Side-chain edits at the interface of a nanobody and a START-like domain

The target is a START-like domain-containing protein from Bacteroidota, with the sequence: MRRKIELEYIFSSSVKVLFSRLSTPAGLSEWFADDVFQKGNQFIFIWNGSEQPATLVELKSNAVVRFRWDDAEEEDEYFEFNIHVEPLTGDVALIITDFADEDEVNDTIELWNKQMDILHRNLGA

The starting nanobody, numbered sequentially along its chain, is: QWQLVESGGGLVQAGGSLRLSCTASGFKKRLPYMGWYRQTAGNEREWVAFINSRGKTNYADSVKGRFTISRDNAKNTVYLQMNSLKPEDTAVYYCATSRVKRPMDLSWGQGTPVTVSS

Co-folded model of the target and the binder:
């Protein structure tokens, strides 16, 4: 069974700019994958020439982007980007939800940290 | 310290078969992603096939129906059975693995050359 992972990252960018990087093929190809294509609700992420299809299962403008890998073994598993504005600071927080087997949790977190560093640099934040 | 060691490459006539293997050592767990890539001179590495830890496979269109990927989790070994080989299959074949389920941040073997003569 997979463990639920929730990670928080703080950005100085606007909500709209961050959301565009999380919700569009062009935006996702800037930091998440080498290239991204979309056909309807299917997103095809490309890493090292390998196509990795996922389905966009929830989209709430400027708030939520949720994907489920097409090869997912558990129907309830997904990965999700969720944007919040911190009430006291006005900081834009990105909450990432993912799932990993227990022995993959640390590697999954390290990879998200690496990808978030790329996104921060992409956004100038 | 991890290692990926490929074997099974060589010279074969068109229409022939080869079986490549790659053993991963120094990893403390099963690998979520194991795959094969190939590279010809002057070109980028091309994805060939992958297999996940539960045995689900996928193949590049150029090899589908001719190549079969499989794994032995007890030996942490991935295999590529290559049948009906063509001269355009000539390449250095690389084993690749990831510590996550997607082919991100791959670790690579040293490569094993395959030459398919006409």
């Amino acid at each position: 069974m997979r463990r639920k992972i929730e990670l928080e990252y703080i950005f100085s960018s606007s909500v709209k700019v961050l959301f565009s990087r999380l919700s569009t093929p062009a935006g996702l190809s800037e930091w998440f994958a080498d290239d991204v294509f979309q056909k309807g609700n299917q997103f095809i992420f490309i890493w090292n020439g390998s196509e990795q299809p996922a389905t966009l299962v929830e989209l709430k403008s400027n708030a939520v982007v949720r994907f489920r890998w097409d090869d997912a073994e558990e129907e309830d598993e997904y990965f999700e980007f969720n944007i919040h504005v911190e009430p006291l600071t006005g900081d834009v927080a990105l909450i990432i939800t993912d799932f990993a087997d227990e022995d993959e949790v640390n590697d999954t977190i390290e990879l998200w940290n690496k990808q978030m560093d790329i996104l921060h640099r992409n956004l100038g934040a | 310290q991890w290692q990926l060691v490929e074997s099974g490459g060589g010279l074969v006539q068109a229409g022939g078969s080869l079986r490549l293997s790659c053993t991963a050592s120094g990893f403390k767990k099963r690998l979520p992603y194991m795959g094969w890539y190939r590279q010809t001179a002057g070109n980028e590495r091309e994805w060939v096939a992958f297999i996940n830890s539960r045995g689900k496979t996928n193949y590049a269109d150029s090899v589908k129906g001719r190549f079969t990927i499989s794994r032995d989790n007890a030996k942490n070994t991935v295999y590529l059975q290559m049948n009906s080989l063509k001269p355009e299959d000539t390449a250095v074949y690389y084993c690749a693995t990831s510590r996550v389920k997607r082919p991100m941040d791959l670790s690579w073997g040293q490569g094993t050359p395959v030459t398919v003569s006409s």

Every structure and effect reported here comes from computational prediction, not from measurement.

1. The first variant changes Y to R at position 33 in CDR1, with R to K at 102 and M to R at 104 in CDR3. The predicted verdict is detrimental. Originally, binder R102 lies against target W47 and W69, hydrogen-bonds to Q52 and forms a salt bridge with D71. In the variant the pose shifts and R104 takes over these partners, giving up methionine's contacts with target L111 and Q115. Binder K102 only grazes L111, while R33 pairs with D71. The exchange suggests that this aromatic and acidic site attracts arginine, although the cause of the loss cannot be isolated.

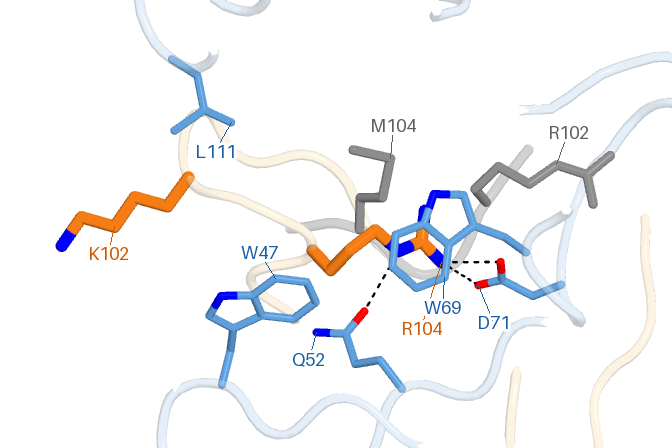
R to K at 102 and M to R at 104 near target W47, Q52, W69 and D71, with the old binder laid onto the new pose, old side chains gray, new ones orange and target residues blue. The close-ups each come from a single predicted structure, whose polar contacts are dashed; the text follows the consensus of the predictions, so the two can differ.

2. As for R to Y at position 30, P to H at 103 and L to Y at 106, the nanobody is predicted to bind far worse than the starting design, which remains the current lead. In that design, R30 pairs with target D101 and E104, P103 fits against target W47, S50 and Q52, and L106 touches target N48. The variant cannot be placed reliably, so lost charge pairing and crowding by larger rings are only possible explanations.

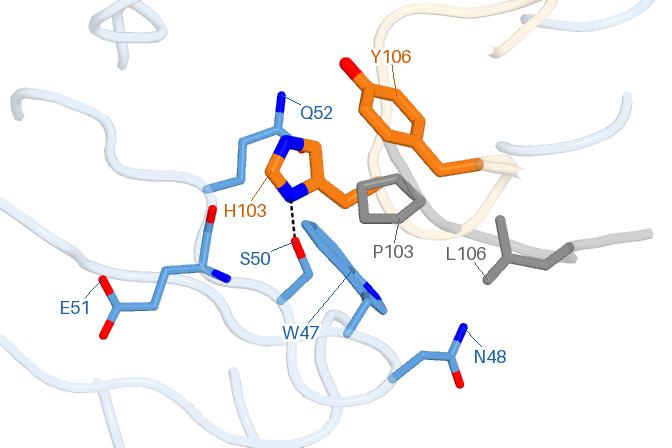
P to H at 103 and L to Y at 106, with target W47, N48, S50 and Q52.

3. When P to S at position 32, F to L at 50 and R to D at 102 are introduced, the modelled complex is far weaker. Again no dependable pose emerges. Aspartate would bring a negative charge toward target D71 and lacks arginine's reach across the target tryptophans. That makes it a plausible cause, but the edits also remove binder P32, which rests on target E104, and the marginally involved F50.

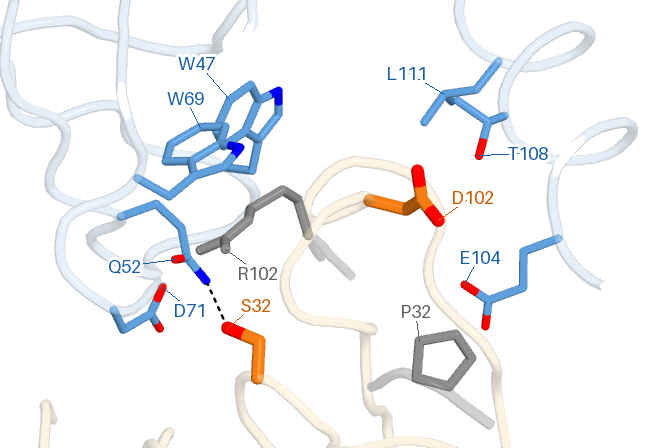
R to D at 102 and P to S at 32, with target W47, W69, D71 and E104.

4. The variant with K to Y at position 29, N to D at 52 and R to G at 54 is computed to be detrimental. Binder Y29 still touches target D103 but loses lysine's hydrogen bond to that backbone and its salt bridge with D107. In CDR2, G54 gives up the pairing with target E73, and D52 finds no stable partner. Each edit makes the binder less positive, which probably suits this acidic surface poorly.

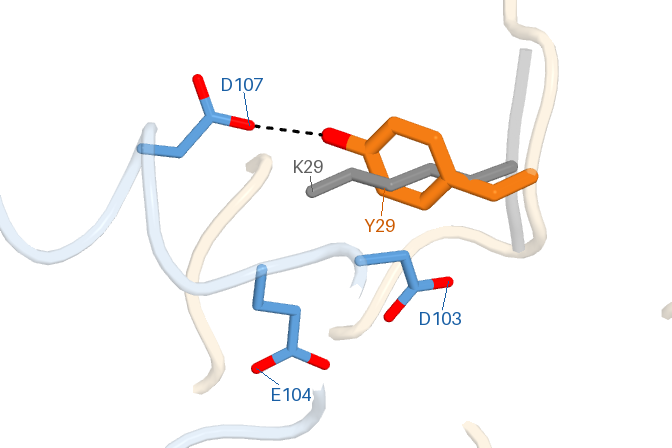
K to Y at 29, with target D103, E104 and D107.

5. With K to R at position 101 alone, the nanobody ends up binding better in the prediction, and this variant becomes the current lead. Either side chain sits near the like charge of target R2, but arginine no longer presses against it. Elsewhere, binder Y33 and framework W47 gain hydrogen bonds to target S50, and the latter also meets target E51, while binder R102 loses its packing against Q52. The benefit may therefore come from a resettling of the wider interface.

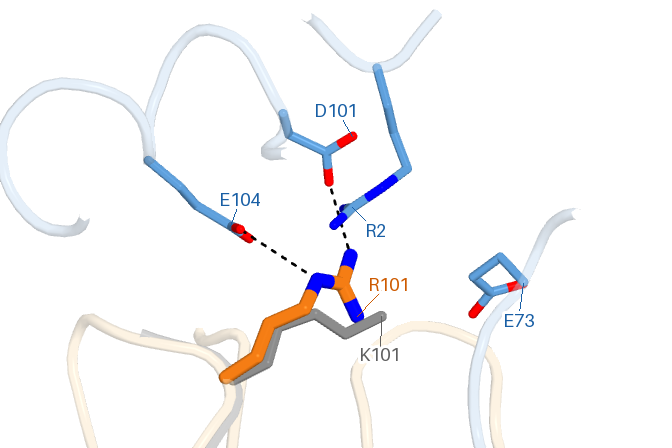
K to R at 101, with target R2, E73, D101 and E104.

6. When N to S at position 58 is introduced, the predicted complex is essentially no different, and the edit is not kept. The shorter CDR2 side chain loses a hydrogen bond to the backbone of target E51, and the recently gained bonds to target S50 disappear. New links from binder N52 to target E73 and from binder R54 to target D101 may compensate.

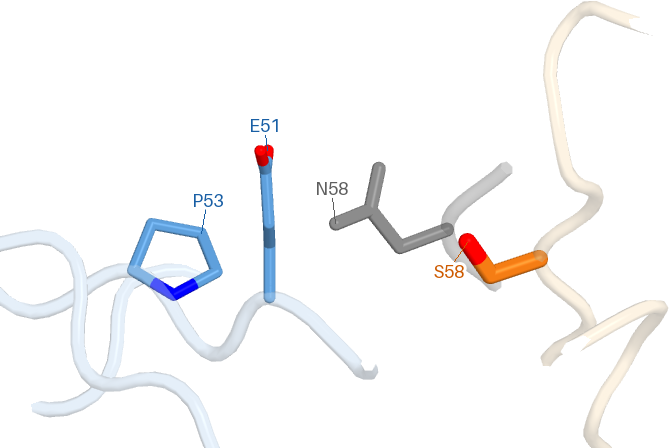
N to S at 58, with target E51 and P53.

7. For Y to F at position 33, N to H at 52 and R to L at 99, the computed verdict is inconsequential, leaving the current lead in place. Without its hydroxyl, binder residue 33 cannot bond to target S50, and H52 loses asparagine's bonding to target D71. Binder L99 still lies against target D107, without a salt bridge. These polar contacts appear dispensable in this setting.

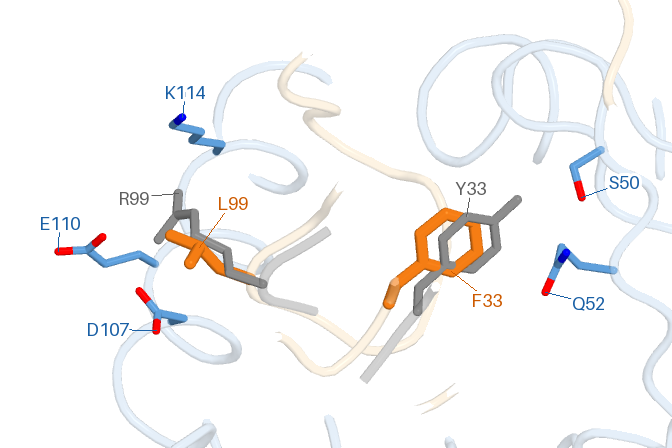
R to L at 99 and Y to F at 33, with target S50, Q52 and D107.

8. As for S to R at position 53, N to R at 58 and M to V at 104, the nanobody is expected to bind better, and all three edits pass into the current lead. Where serine scarcely reaches target E73, R53 forms salt bridges with E73, D101 and E104, despite the nearby target R2. Binder R58 pairs with target E51 and lies against P53. V104 preserves the hydrophobic contact with target W47 and L111 and adds a backbone hydrogen bond to N48. Better charge complementarity is a likely contributor, though no single edit can be credited.

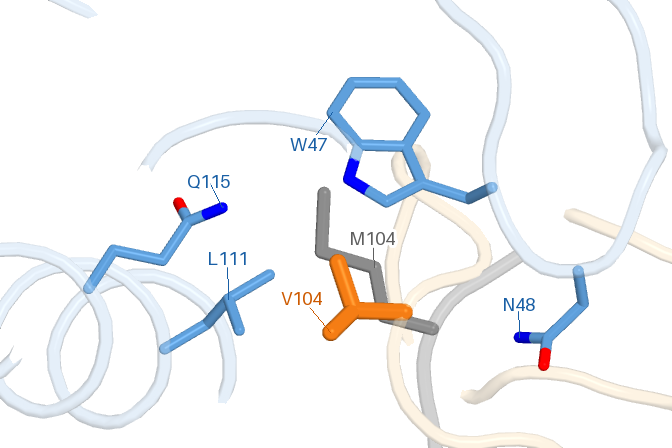
M to V at 104, with target W47, N48, L111 and Q115.

9. When F to V at position 50, N to T at 52 and R to L at 53 are introduced, the complex is predicted to be weaker. Binder V50 no longer reaches target Q52, and T52 bonds to target E73 in place of D71. L53 offers only a backbone hydrogen bond to E73, where arginine engages a whole acidic cluster. Lost charge pairing and aromatic packing seem to outweigh the salt bridges gained by binder K29 and R30.

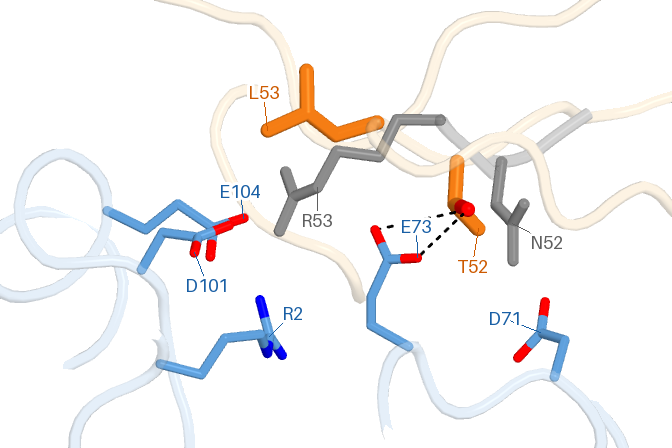
R to L at 53 and N to T at 52, with target D71, E73, D101 and E104.

10. The variant carrying N to Y at position 52, R to Y at 58 and L to A at 106 is modelled as strongly detrimental. Binder Y52 loses the hydrogen bond to target D71, Y58 keeps target P53 but not the salt bridge with E51, and A106 only brushes target N48. Binder Y33 also leaves target S50. Since earlier edits at 52 and 58 are tolerated, the bulk of the tyrosines or the shortening of L106 may matter more than the lost polar contacts.

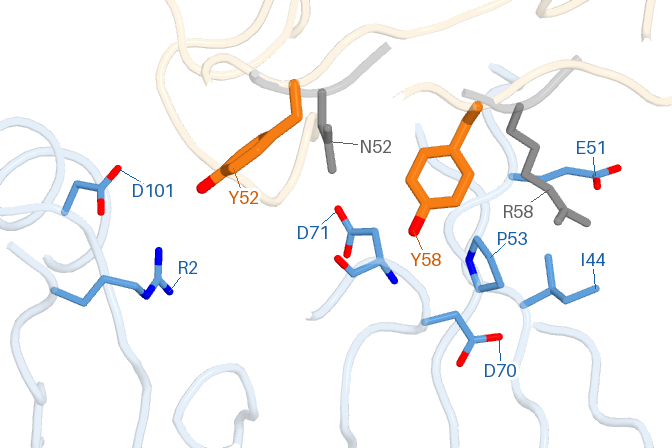
R to Y at 58 and N to Y at 52, with target E51, P53 and D71.

11. With P to G at position 103 alone, predicted binding ends up worse. The backbone hydrogen bond to target N48 survives, but the ring's packing against target W47 and Q52 is gone, and binder R101 loses contacts with target Q52, W69 and D71. Glycine has no side chain and allows more backbone freedom, so it may leave CDR3 too loosely shaped.

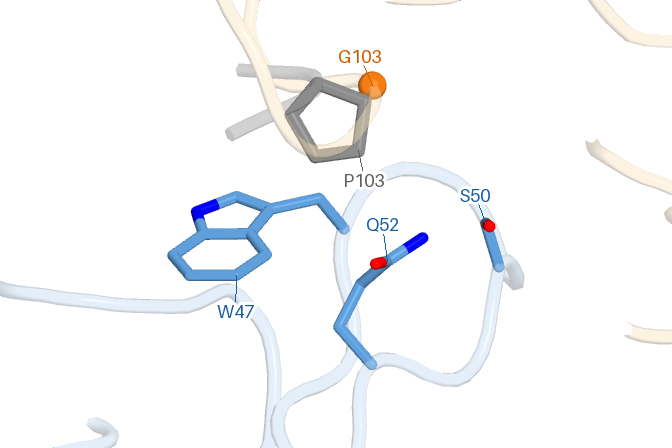
P to G at 103, with target W47, S50 and Q52.

12. When R to H at position 58 is introduced, the modelled complex is about as tight as before, and the current lead keeps arginine. Histidine retains the contact with target P53 and trades the E51 salt bridge for a hydrogen bond to target D71, while binder Y33 switches from target S50 to Q52. A salt bridge from position 58 thus seems unnecessary.

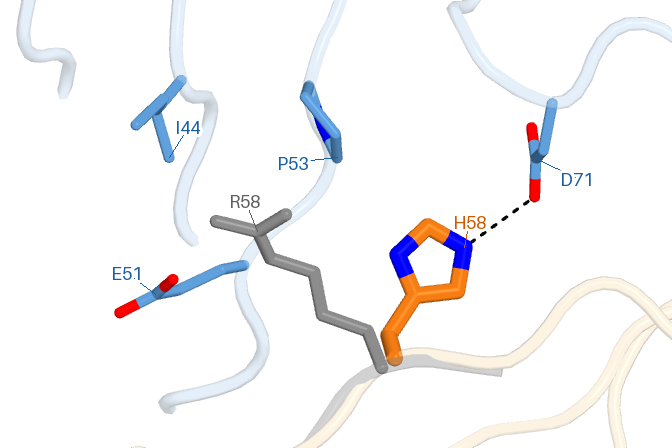
R to H at 58, with target E51, P53 and D71.

13. For P to A at position 32, T to A at 57 and P to A at 103, the predicted verdict is beneficial, and the variant becomes the current lead. Binder A32 gives up contact with target E104, and position 57 has no stable partner before or after. A103 loses the ring's packing but makes backbone hydrogen bonds to target Q52 as well as N48. Binder Y33 moves from target S50 to Q52 and D71. Alanine has the backbone NH that proline lacks and is less flexible than glycine, which may help, but its effect is not separated from the other edits.

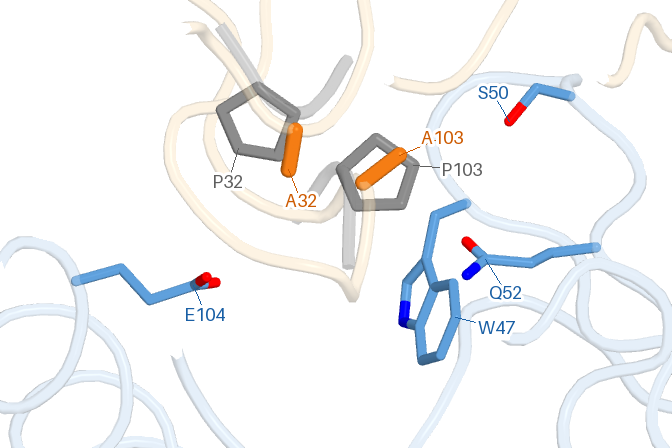
P to A at 103 and at 32, with target W47, S50, Q52 and E104.

14. As for R to K at position 99, V to I at 100 and R to K at 101, the nanobody is predicted to bind about as well as before, and the edits are not retained. Binder K99 loses the salt bridge with target D107, while I100 exchanges target T108 for E104 and L111. K101 still pairs with target E73 and E77, though no longer with D101 and E104. The larger hydrophobic side chain may offset the reduced charge pairing.

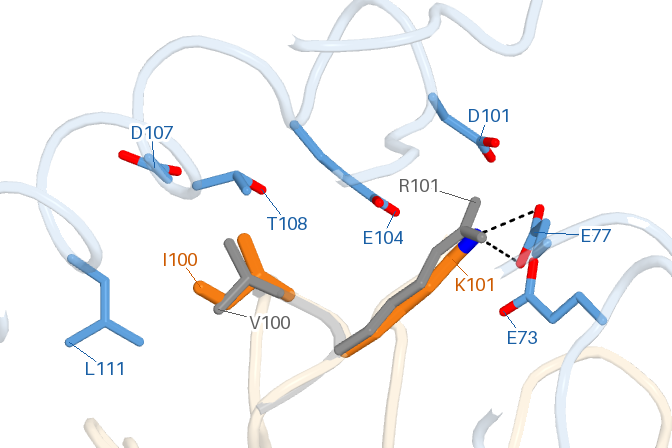
R to K at 101 and V to I at 100, with target E73, E77, E104, D107 and L111.

15. When Y to L at position 33, R to L at 99 and A to P at 103 are introduced, the computed complex is about equally tight, so the current lead stands. Binder L33 loses target Q52 and D71, and L99 again touches target D107 without pairing. P103 recovers its packing against target W47 and Q52 at the cost of the backbone bond to Q52. Proline and alanine both appear workable here, but the contacts do not clearly explain why losing Y33 costs so little.

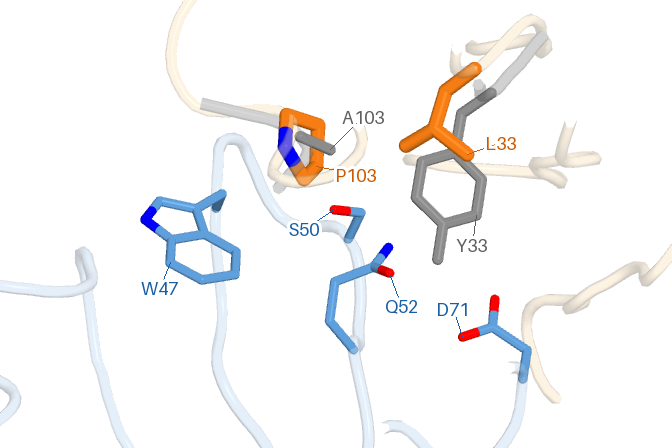
A to P at 103 and Y to L at 33, with target W47, Q52 and D71.

The best design overall is variant 13, which differs from the start by A32, R53, A57, R58, R101, A103 and V104. Its interface is confidently modelled, and it is predicted to bind far better than the starting nanobody. Its sequence is: QWQLVESGGGLVQAGGSLRLSCTASGFKKRLAYMGWYRQTAGNEREWVAFINRRGKARYADSVKGRFTISRDNAKNTVYLQMNSLKPEDTAVYYCATSRVRRAVDLSWGQGTPVTVSS

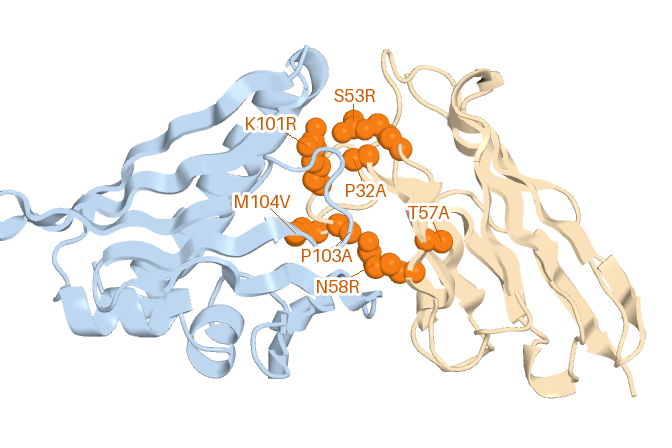
The whole final complex, with the target pale blue, the binder pale orange and side chains that differ from the start as orange spheres.

The predictions favor a binder that meets this target's acidic surface with positive charge and covers its hydrophobic patch with CDR3. In the best design, binder R102 lies among target F32, W47, W69, L111 and W112 and pairs with D98. Both variants that replace it fare worse, although each carries other edits. Binder R53 and R101 engage the cluster of target E73, D101 and E104, and arginine outperforms lysine at 101 when that edit is tested alone.

Around target W47, N48 and Q52, the favored binder residues are alanine or proline at 103, a hydrophobic side chain such as valine at 104, and probably leucine at 106. Binder positions 33, 58 and 99 are more permissive, accepting several edits that remove hydrogen bonds or salt bridges. The predictions argue against glycine at 103 and, less certainly because the edits come in groups, against an acidic residue at 102, removal of positive charge at 53 or 54, and bulky aromatic replacements such as histidine at 103 or tyrosine at 52, 58 and 106.